The target is a bacterial thymidylate kinase, with the sequence: MPPVGRGVRRATPVPDVREAPAESTARRGRLVTLEGIDGCGKSTQAALLADHLEASGHEVVCLREPGGTAVSEKIRQLLLDPVNDEMADECELLLYEASRAQLVRQVIEPALERGAVVVCDRYFDSTYAYQHGGRGLDRTLVERCNELGSCGRRPDVTLVFDLDPTVAFARATQGGRDRLEGAGLRFQERVRASYLDLAAKEPARVRVIDATGSADEVGRRALLVLADVLR

The starting binder is a nanobody, numbered sequentially along its chain: QVQLVESGGGMVQPGGSLRLSCAASGFTISSNTLSWVRRAPGKGPEWVSTIEGDSGRTQYADSVKGRFTISRDNAKNTLYLQMNSLKPEDTALYYCAALNFYFSRRHWGQGTQVTVSS

This is the structural model for those sequences.
Amino acid sequence: MPPVGRGVRRATPVPDVREAPAESTARRGRLVTLEGIDGCGKSTQAALLADHLEASGHEVVCLREPGGTAVSEKIRQLLLDPVNDEMADECELLLYEASRAQLVRQVIEPALERGAVVVCDRYFDSTYAYQHGGRGLDRTLVERCNELGSCGRRPDVTLVFDLDPTVAFARATQGGRDRLEGAGLRFQERVRASYLDLAAKEPARVRVIDATGSADEVGRRALLVLADVLR
Amino acid sequence: QVQLVESGGGMVQPGGSLRLSCAASGFTISSNTLSWVRRAPGKGPEWVSTIEGDSGRTQYADSVKGRFTISRDNAKNTLYLQMNSLKPEDTALYYCAALNFYFSRRHWGQGTQVTVSS
Repeated sequence: MPPVGRGVRRATPVPDVREAPAESTARRGRLVTLEGIDGCGKSTQAALLADHLEASGHEVVCLREPGGTAVSEKIRQLLLDPVNDEMADECELLLYEASRAQLVRQVIEPALERGAVVVCDRYFDSTYAYQHGGRGLDRTLVERCNELGSCGRRPDVTLVFDLDPTVAFARATQGGRDRLEGAGLRFQERVRASYLDLAAKEPARVRVIDATGSADEVGRRALLVLADVLR
Repeated sequence: QVQLVESGGGMVQPGGSLRLSCAASGFTISSNTLSWVRRAPGKGPEWVSTIEGDSGRTQYADSVKGRFTISRDNAKNTLYLQMNSLKPEDTALYYCAALNFYFSRRHWGQGTQVTVSS
């Protein structure tokens, strides 16, 4: 826990002029993304991971998609308002990618350039799982859109919080449902299957976390994976 | 300026109750994920509870489940923690924290002390 304000655990640095490690390349920023079906507890886990990373001395940038910039928050409103039930699947895909491209250029890239760890609640794997797996849009098309929308910025690690859709569905409906959450359990089953397919295809990057049990237990599992990857 | 200010701490006997408040300014709490975290003497930080921004879903550490209730009042821009059946092991400095996606960071208050002793 930072006992001082503002969430970033750095004191105002006074440069030490005796020796700078000139050969030390700036520490490369890391993009950590969190994924899973609705109701799996991602934002709680994002908060726990951010706290741990800050306590370990990292600058942490916390994001969620869609959203995270003024432009992207307006796009979020279009995507999540249940009144917009006439939205075509292709329109939905392109709006997610537009929100992402703005977030990448405006926030993610500058944070990575200064060596921050970016913790992003959903990223382009959500678009694969929901727009391809859930909606049935063509896989190759969705992957090409993800190349554009990510501006070439791939996650260093993706944590998939895996949970039975029946359990996740009960959790998600406590607070009401947006346009995308209204698709029902069969949709969530397809989304879950698509995340597991991604983990099988890219096991070094896409890591499955058992999301059963308490948030503390799930957080500890996620931290073990994260520590292994960020070494 | 983003600010979180905790209040409502104090001394209480075992079995007692306290209600903590966390007033937010400089941002709207309604779509933010908000948490209570505590630091007991000689121990590292311990997550207590979270209310998730979009869903409103609440989660609790096993050590407090059934005794503590997290809530928020969006009109007052304030987060609460109702703490019942308090035990000596609940003695800690309690912080509220917000995961604020507009400023892309975690914000913390300065904490409020809760002391449970006979």

All structures and outcomes described here are computed predictions, and none comes from an experiment.

## Step 1: F101Y

The edit F101Y adds a hydroxyl to Phe101 in the binder's CDR3, whose ring rests against the target's strand residues Cys62, Leu63 and Arg64. The predicted outcome for engagement of the target is an improvement, and this variant becomes the template, the design on which further edits are made.

Tyr101 lies against the same three residues, but the binder shifts, bringing its Gln59 against the target's Ala215. No new hydrogen bond appears, so the benefit may come from this adjusted fit.

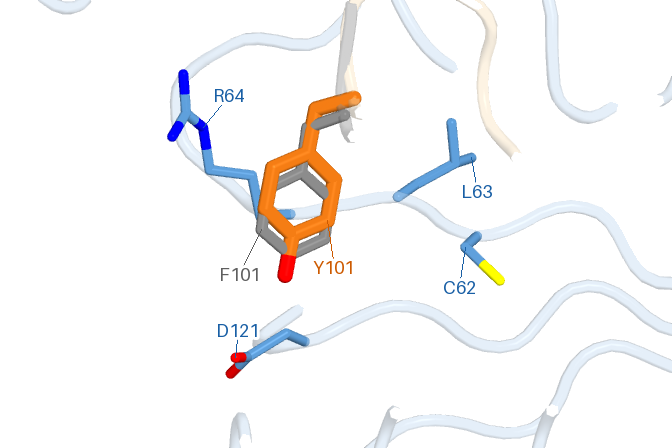
F101Y beside Cys62, Leu63 and Arg64, with the old side chain in gray, the new one in orange and target residues in blue. The close-ups each come from a single predicted structure, whose polar contacts are dashed; only those that persist from model to model count as bonds in the text.

## Step 2: E52R

Glu52 in the binder's CDR2 hydrogen-bonds to both the backbone and the side chain of Thr44, in a target helix, and E52R reverses its charge. Assuming the binder acquires this edit, the complex is expected to be far less stable.

The variant cannot be placed on the target with confidence. A likely reason is that arginine, a bulky hydrogen-bond donor, cannot stand in for a carboxylate acceptor. The template keeps Glu52.

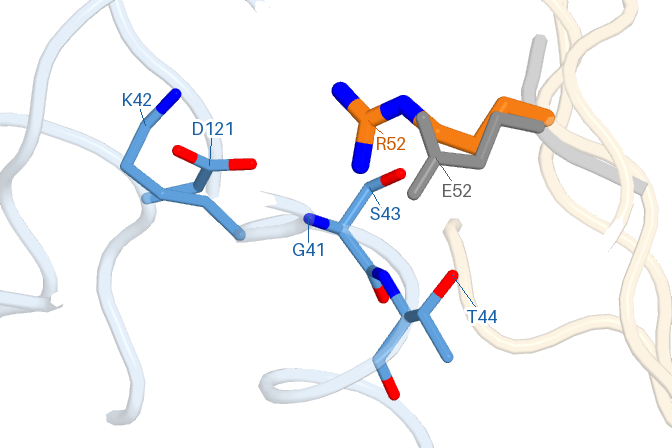
E52R laid onto the template's pose, near the target's Lys42, Ser43 and Thr44.

## Step 3: R105L

R105L places leucine at the binder's Arg105, a CDR3 residue that only grazes the target's Arg10 and Cys62. What the edit does, in the prediction, is sharply reduce binding, so it is set aside.

The binder adopts a different pose, with Leu105 just reaching the target's Gly184. The arginine's faint contacts do not explain so large an effect.

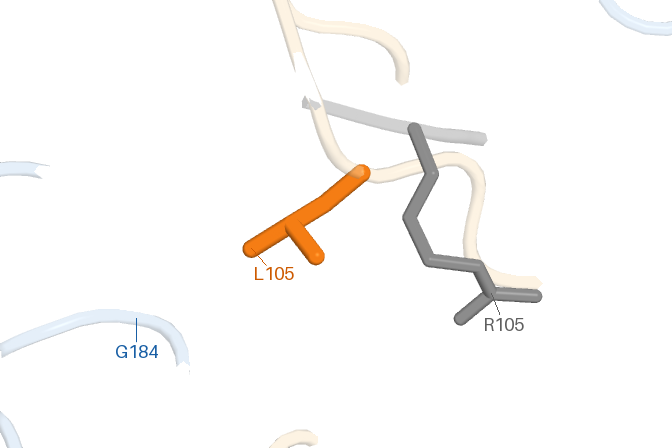
R105L near the target's Gly184, with the old binder laid onto the new pose.

## Step 4: Q59L

In CDR2, the binder's Gln59 hydrogen-bonds to the target's Thr44 and sits against both Thr44 and Ala215. Q59L substitutes a nonpolar side chain of similar size. Its computed effect on binding is roughly null, and the template stays as it is.

Leu59 only brushes those two residues, and the binder's Glu52 loses its bond to the Thr44 backbone. These interactions may be worth little on balance, perhaps because polar groups must shed water to form them.

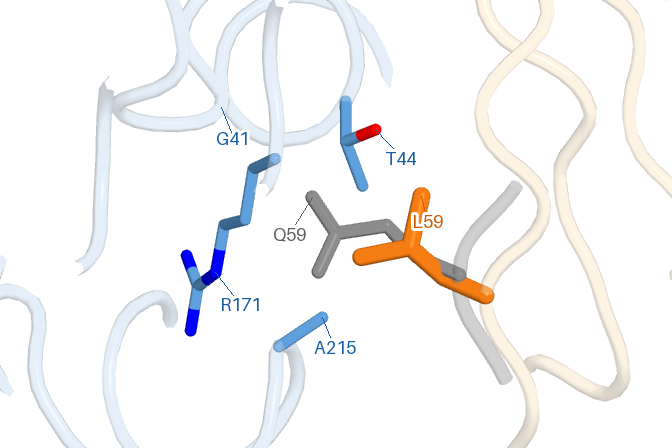
Q59L with the target's Gly41, Thr44, Arg171 and Ala215.

## Step 5: R105F

R105F puts an aromatic ring in place of the CDR3 arginine that lightly touches the target's Arg10 and Cys62. The predicted verdict on binding is a large loss, and Arg105 is retained.

No reliable arrangement of the complex emerges. Since leucine and phenylalanine both fare badly, the loop may need a charged or polar residue here, although the contacts do not show why.

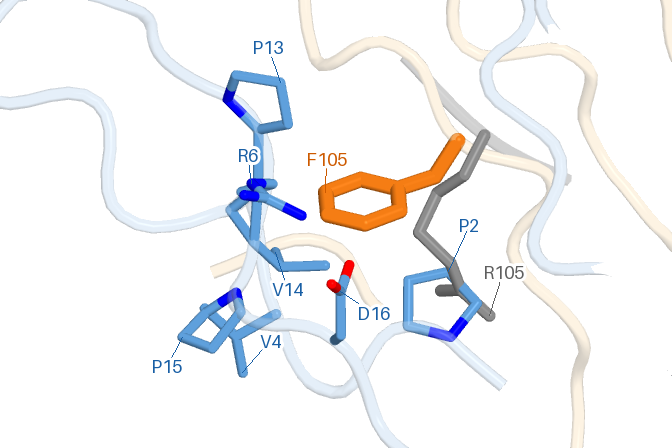
R105F with target residues including Pro2, Val4, Arg6 and Pro13.

## Step 6: E52S

E52S replaces the CDR2 glutamate, which bonds twice to the target's Thr44, with a small neutral serine. When this edit enters the binder, predicted affinity falls steeply, and the template is unchanged.

The binder's position is again uncertain. Serine fares badly just as arginine does, so excess bulk cannot be the whole explanation, and the missing carboxylate is the more plausible common cause.

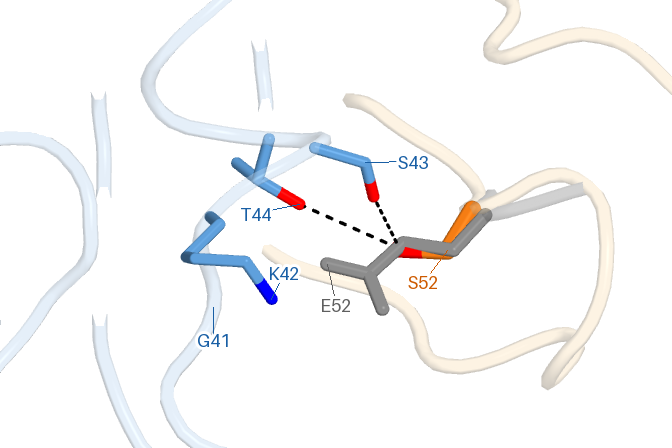
E52S beside the target's Gly41, Lys42, Ser43 and Thr44.

## Step 7: Y101R

The binder's Tyr101 covers Cys62, Leu63 and Arg64 on the target strand, and Y101R exchanges its ring for a flexible, positively charged chain. The modelled outcome for engagement of the target is a large loss, so Tyr101 stays.

There is no dependable pose from which to read new contacts. Arginine presumably lacks the broad packing face that phenylalanine and tyrosine share, and it would also bring a like charge toward the target's Arg64.

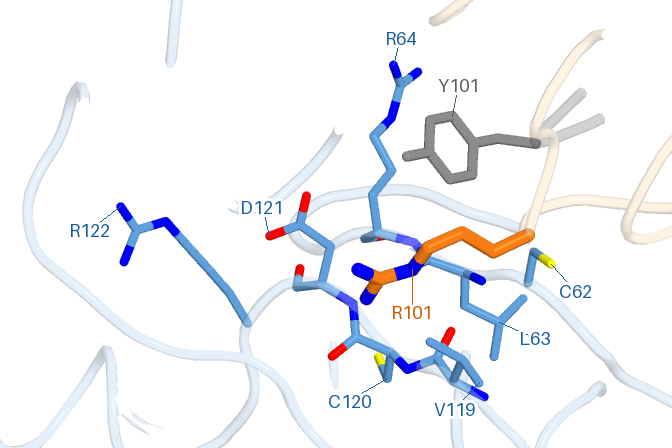
Y101R laid onto the template's pose, near the target's Cys62, Leu63, Arg64 and Asp121.

## Step 8: R57K

Arg57 in the binder's CDR2 lies against the target's Arg171, with their positive charges close together. R57K keeps the charge but changes its carrier to an amine. If the binder acquires this edit, the complex is predicted to be less stable, and the edit is not kept.

Lys57 has the same contact and the same charge conflict, so the contacts alone do not explain the difference. Lysine may retain the repulsion while offering less surface for packing.

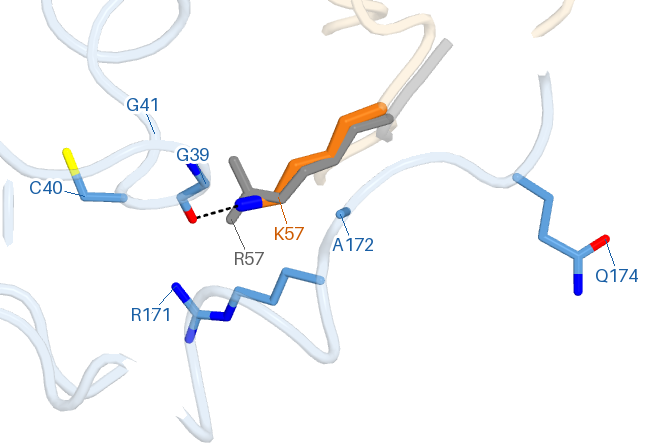
R57K with the target's Gly39, Arg171, Ala172 and Gln174.

## Step 9: S104D

The binder's Ser104, in CDR3, forms a backbone-to-backbone hydrogen bond with the target's Cys62. S104D gives it a larger, acidic side chain. In essence, the edit greatly reduces predicted binding, and the template keeps serine.

The variant finds no convincing placement. Aspartate could form the same backbone bond in principle, but a close approach to the strand probably leaves little room or water for a charged group.

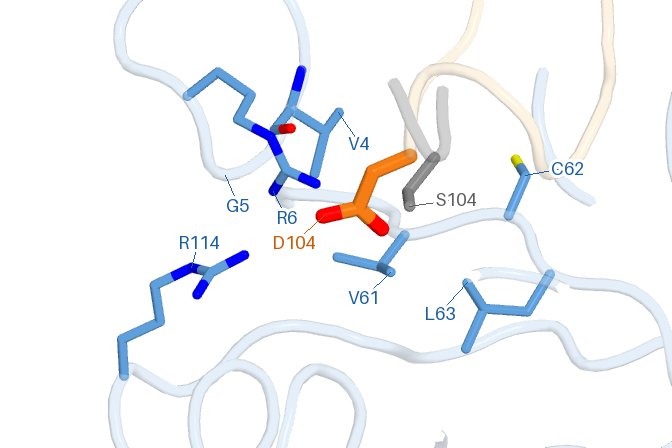
S104D laid onto the template's pose, near the target's Val61, Cys62 and Leu63.

## Step 10: E52D

E52D removes one methylene from the CDR2 glutamate that bonds to the backbone and side chain of the target's Thr44. The computed effect on binding is favorable, and the variant becomes the template, carrying F101Y with it.

Asp52 hydrogen-bonds to the target's Ser43 instead, and the pose shifts. The binder's framework residue Trp47 gains contact with the target's Thr44 and leaves Asp216. The binder's Thr33 loses its hydrogen bond to Ser43, while the charge of its Arg57 is no longer close to the target's Arg171. The shorter acid seems to preserve the useful carboxylate while seating the binder better, though these linked changes cannot be weighed separately.

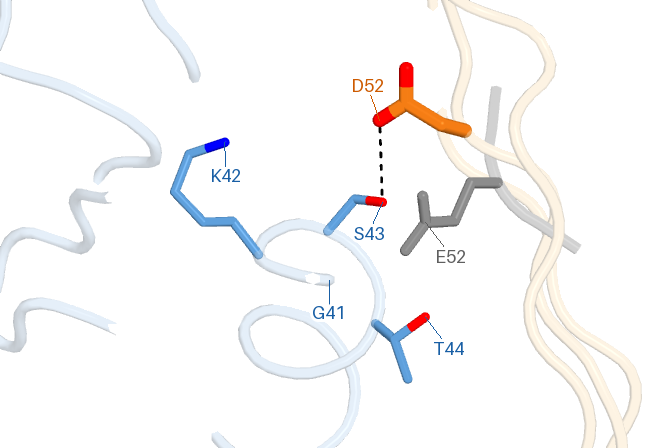
E52D beside the target's Gly41, Lys42, Ser43 and Thr44.

## Step 11: T33S

Thr33 in the binder's CDR1 now rests against the target's Ser43, and T33S removes its methyl group while keeping the hydroxyl. The prediction for binding to the target is a large loss, so Thr33 remains.

The complex cannot be modelled with confidence. Threonine's branched shape probably matters, either by filling space against Ser43 or by steadying the binder's own backbone.

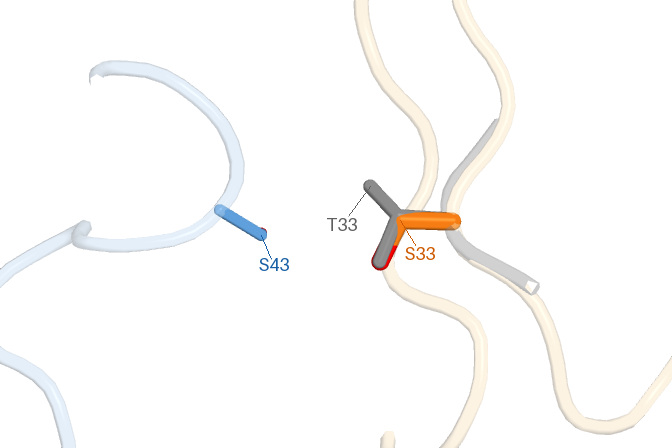
T33S beside the target's Ser43.

## Step 12: S55T

S55T adds a methyl group to the binder's Ser55, a CDR2 residue with no consistent target contact. With this edit in the binder, expected affinity falls sharply, and the template is unchanged.

Thr55 skims the target's Glu181, and the binder's Pro45 gains contact with the target's Met1. Neither accounts for the loss, though a branched residue might disturb the shape of the loop.

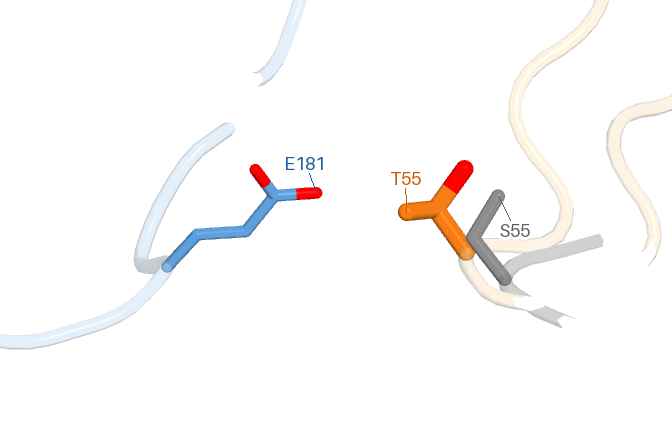
S55T near the target's Glu181.

## Step 13: R57I

In the current template, the binder's Arg57 lies against Ala172 in a target helix. R57I makes this CDR2 side chain branched and nonpolar. The predicted outcome for engagement is an improvement, and the edit joins the template.

Ile57 contacts both Ala172 and the target's Arg171. It can plausibly settle against the hydrocarbon portion of Arg171 without the repulsion that arginine or lysine would meet there.

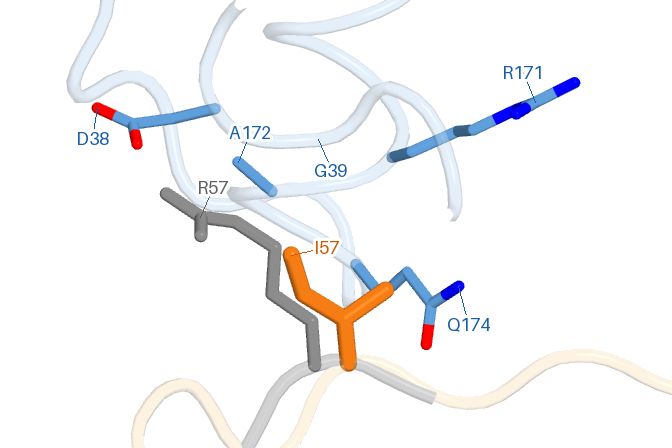
R57I with the target's Gly39, Arg171, Ala172 and Gln174.

## Step 14: T58Q

T58Q lengthens the binder's Thr58, a CDR2 residue in marginal contact with Gln174 in a target loop. Assuming the binder acquires this edit, the complex is expected to be about as stable as before, and the template keeps threonine.

Gln58 touches Gln174 just as lightly, which suggests that neither side chain contributes much to the interface.

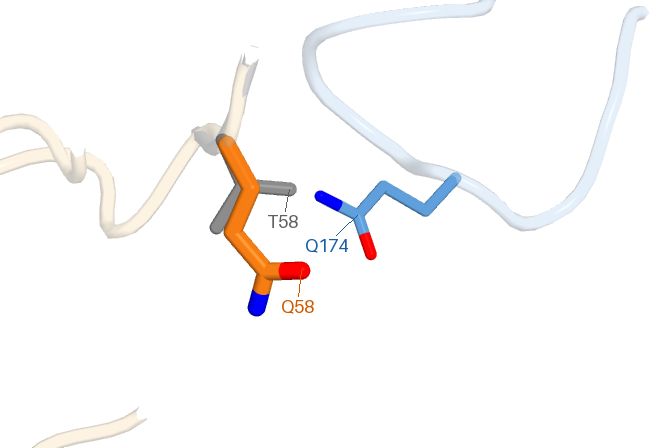
T58Q near the target's Gln174.

## What the target asks of a binder

The best design of the series combines F101Y, E52D and R57I. It is predicted to bind far better than the starting nanobody, through a confidently modelled interface.

Its sequence is: QVQLVESGGGMVQPGGSLRLSCAASGFTISSNTLSWVRRAPGKGPEWVSTIDGDSGITQYADSVKGRFTISRDNAKNTLYLQMNSLKPEDTALYYCAALNYYFSRRHWGQGTQVTVSS

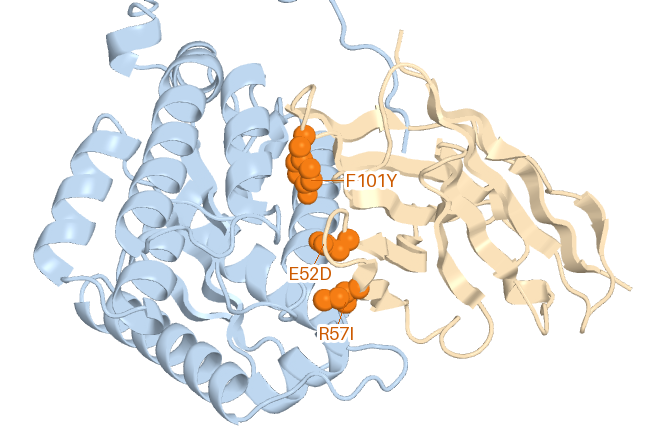
The whole final complex, with the target in pale blue, the binder in pale orange and the side chains that differ from the start as orange spheres.

The predictions favor a binder that meets three patches of the target. At the helix bearing Ser43 and Thr44, they favor an acid at binder position 52, preferably aspartate, with threonine at 33. Along the strand from Cys62 to Arg64, they favor an aromatic ring at binder position 101, preferably tyrosine, and a small neutral serine at 104, where the backbones pair. Against Arg171 and Ala172, they favor nonpolar isoleucine at binder position 57 over either positive residue tested.

Other modelled contacts are untested by any edit. The binder's Asp54 and Arg106 form salt bridges with the target's Arg76 and Asp51, respectively, while its Trp47, Thr50, Leu99 and Trp108 supply further packing.

Within the binder, positions 58 and 59 each tolerate the one substitution tried, without gain. The predictions argue against removing the acid at 52, trimming Thr33 to serine, or placing arginine at 101, aspartate at 104 or lysine at 57. They also disfavor threonine at 55 and hydrophobic residues at 105, so a position with little target contact is not necessarily free to change.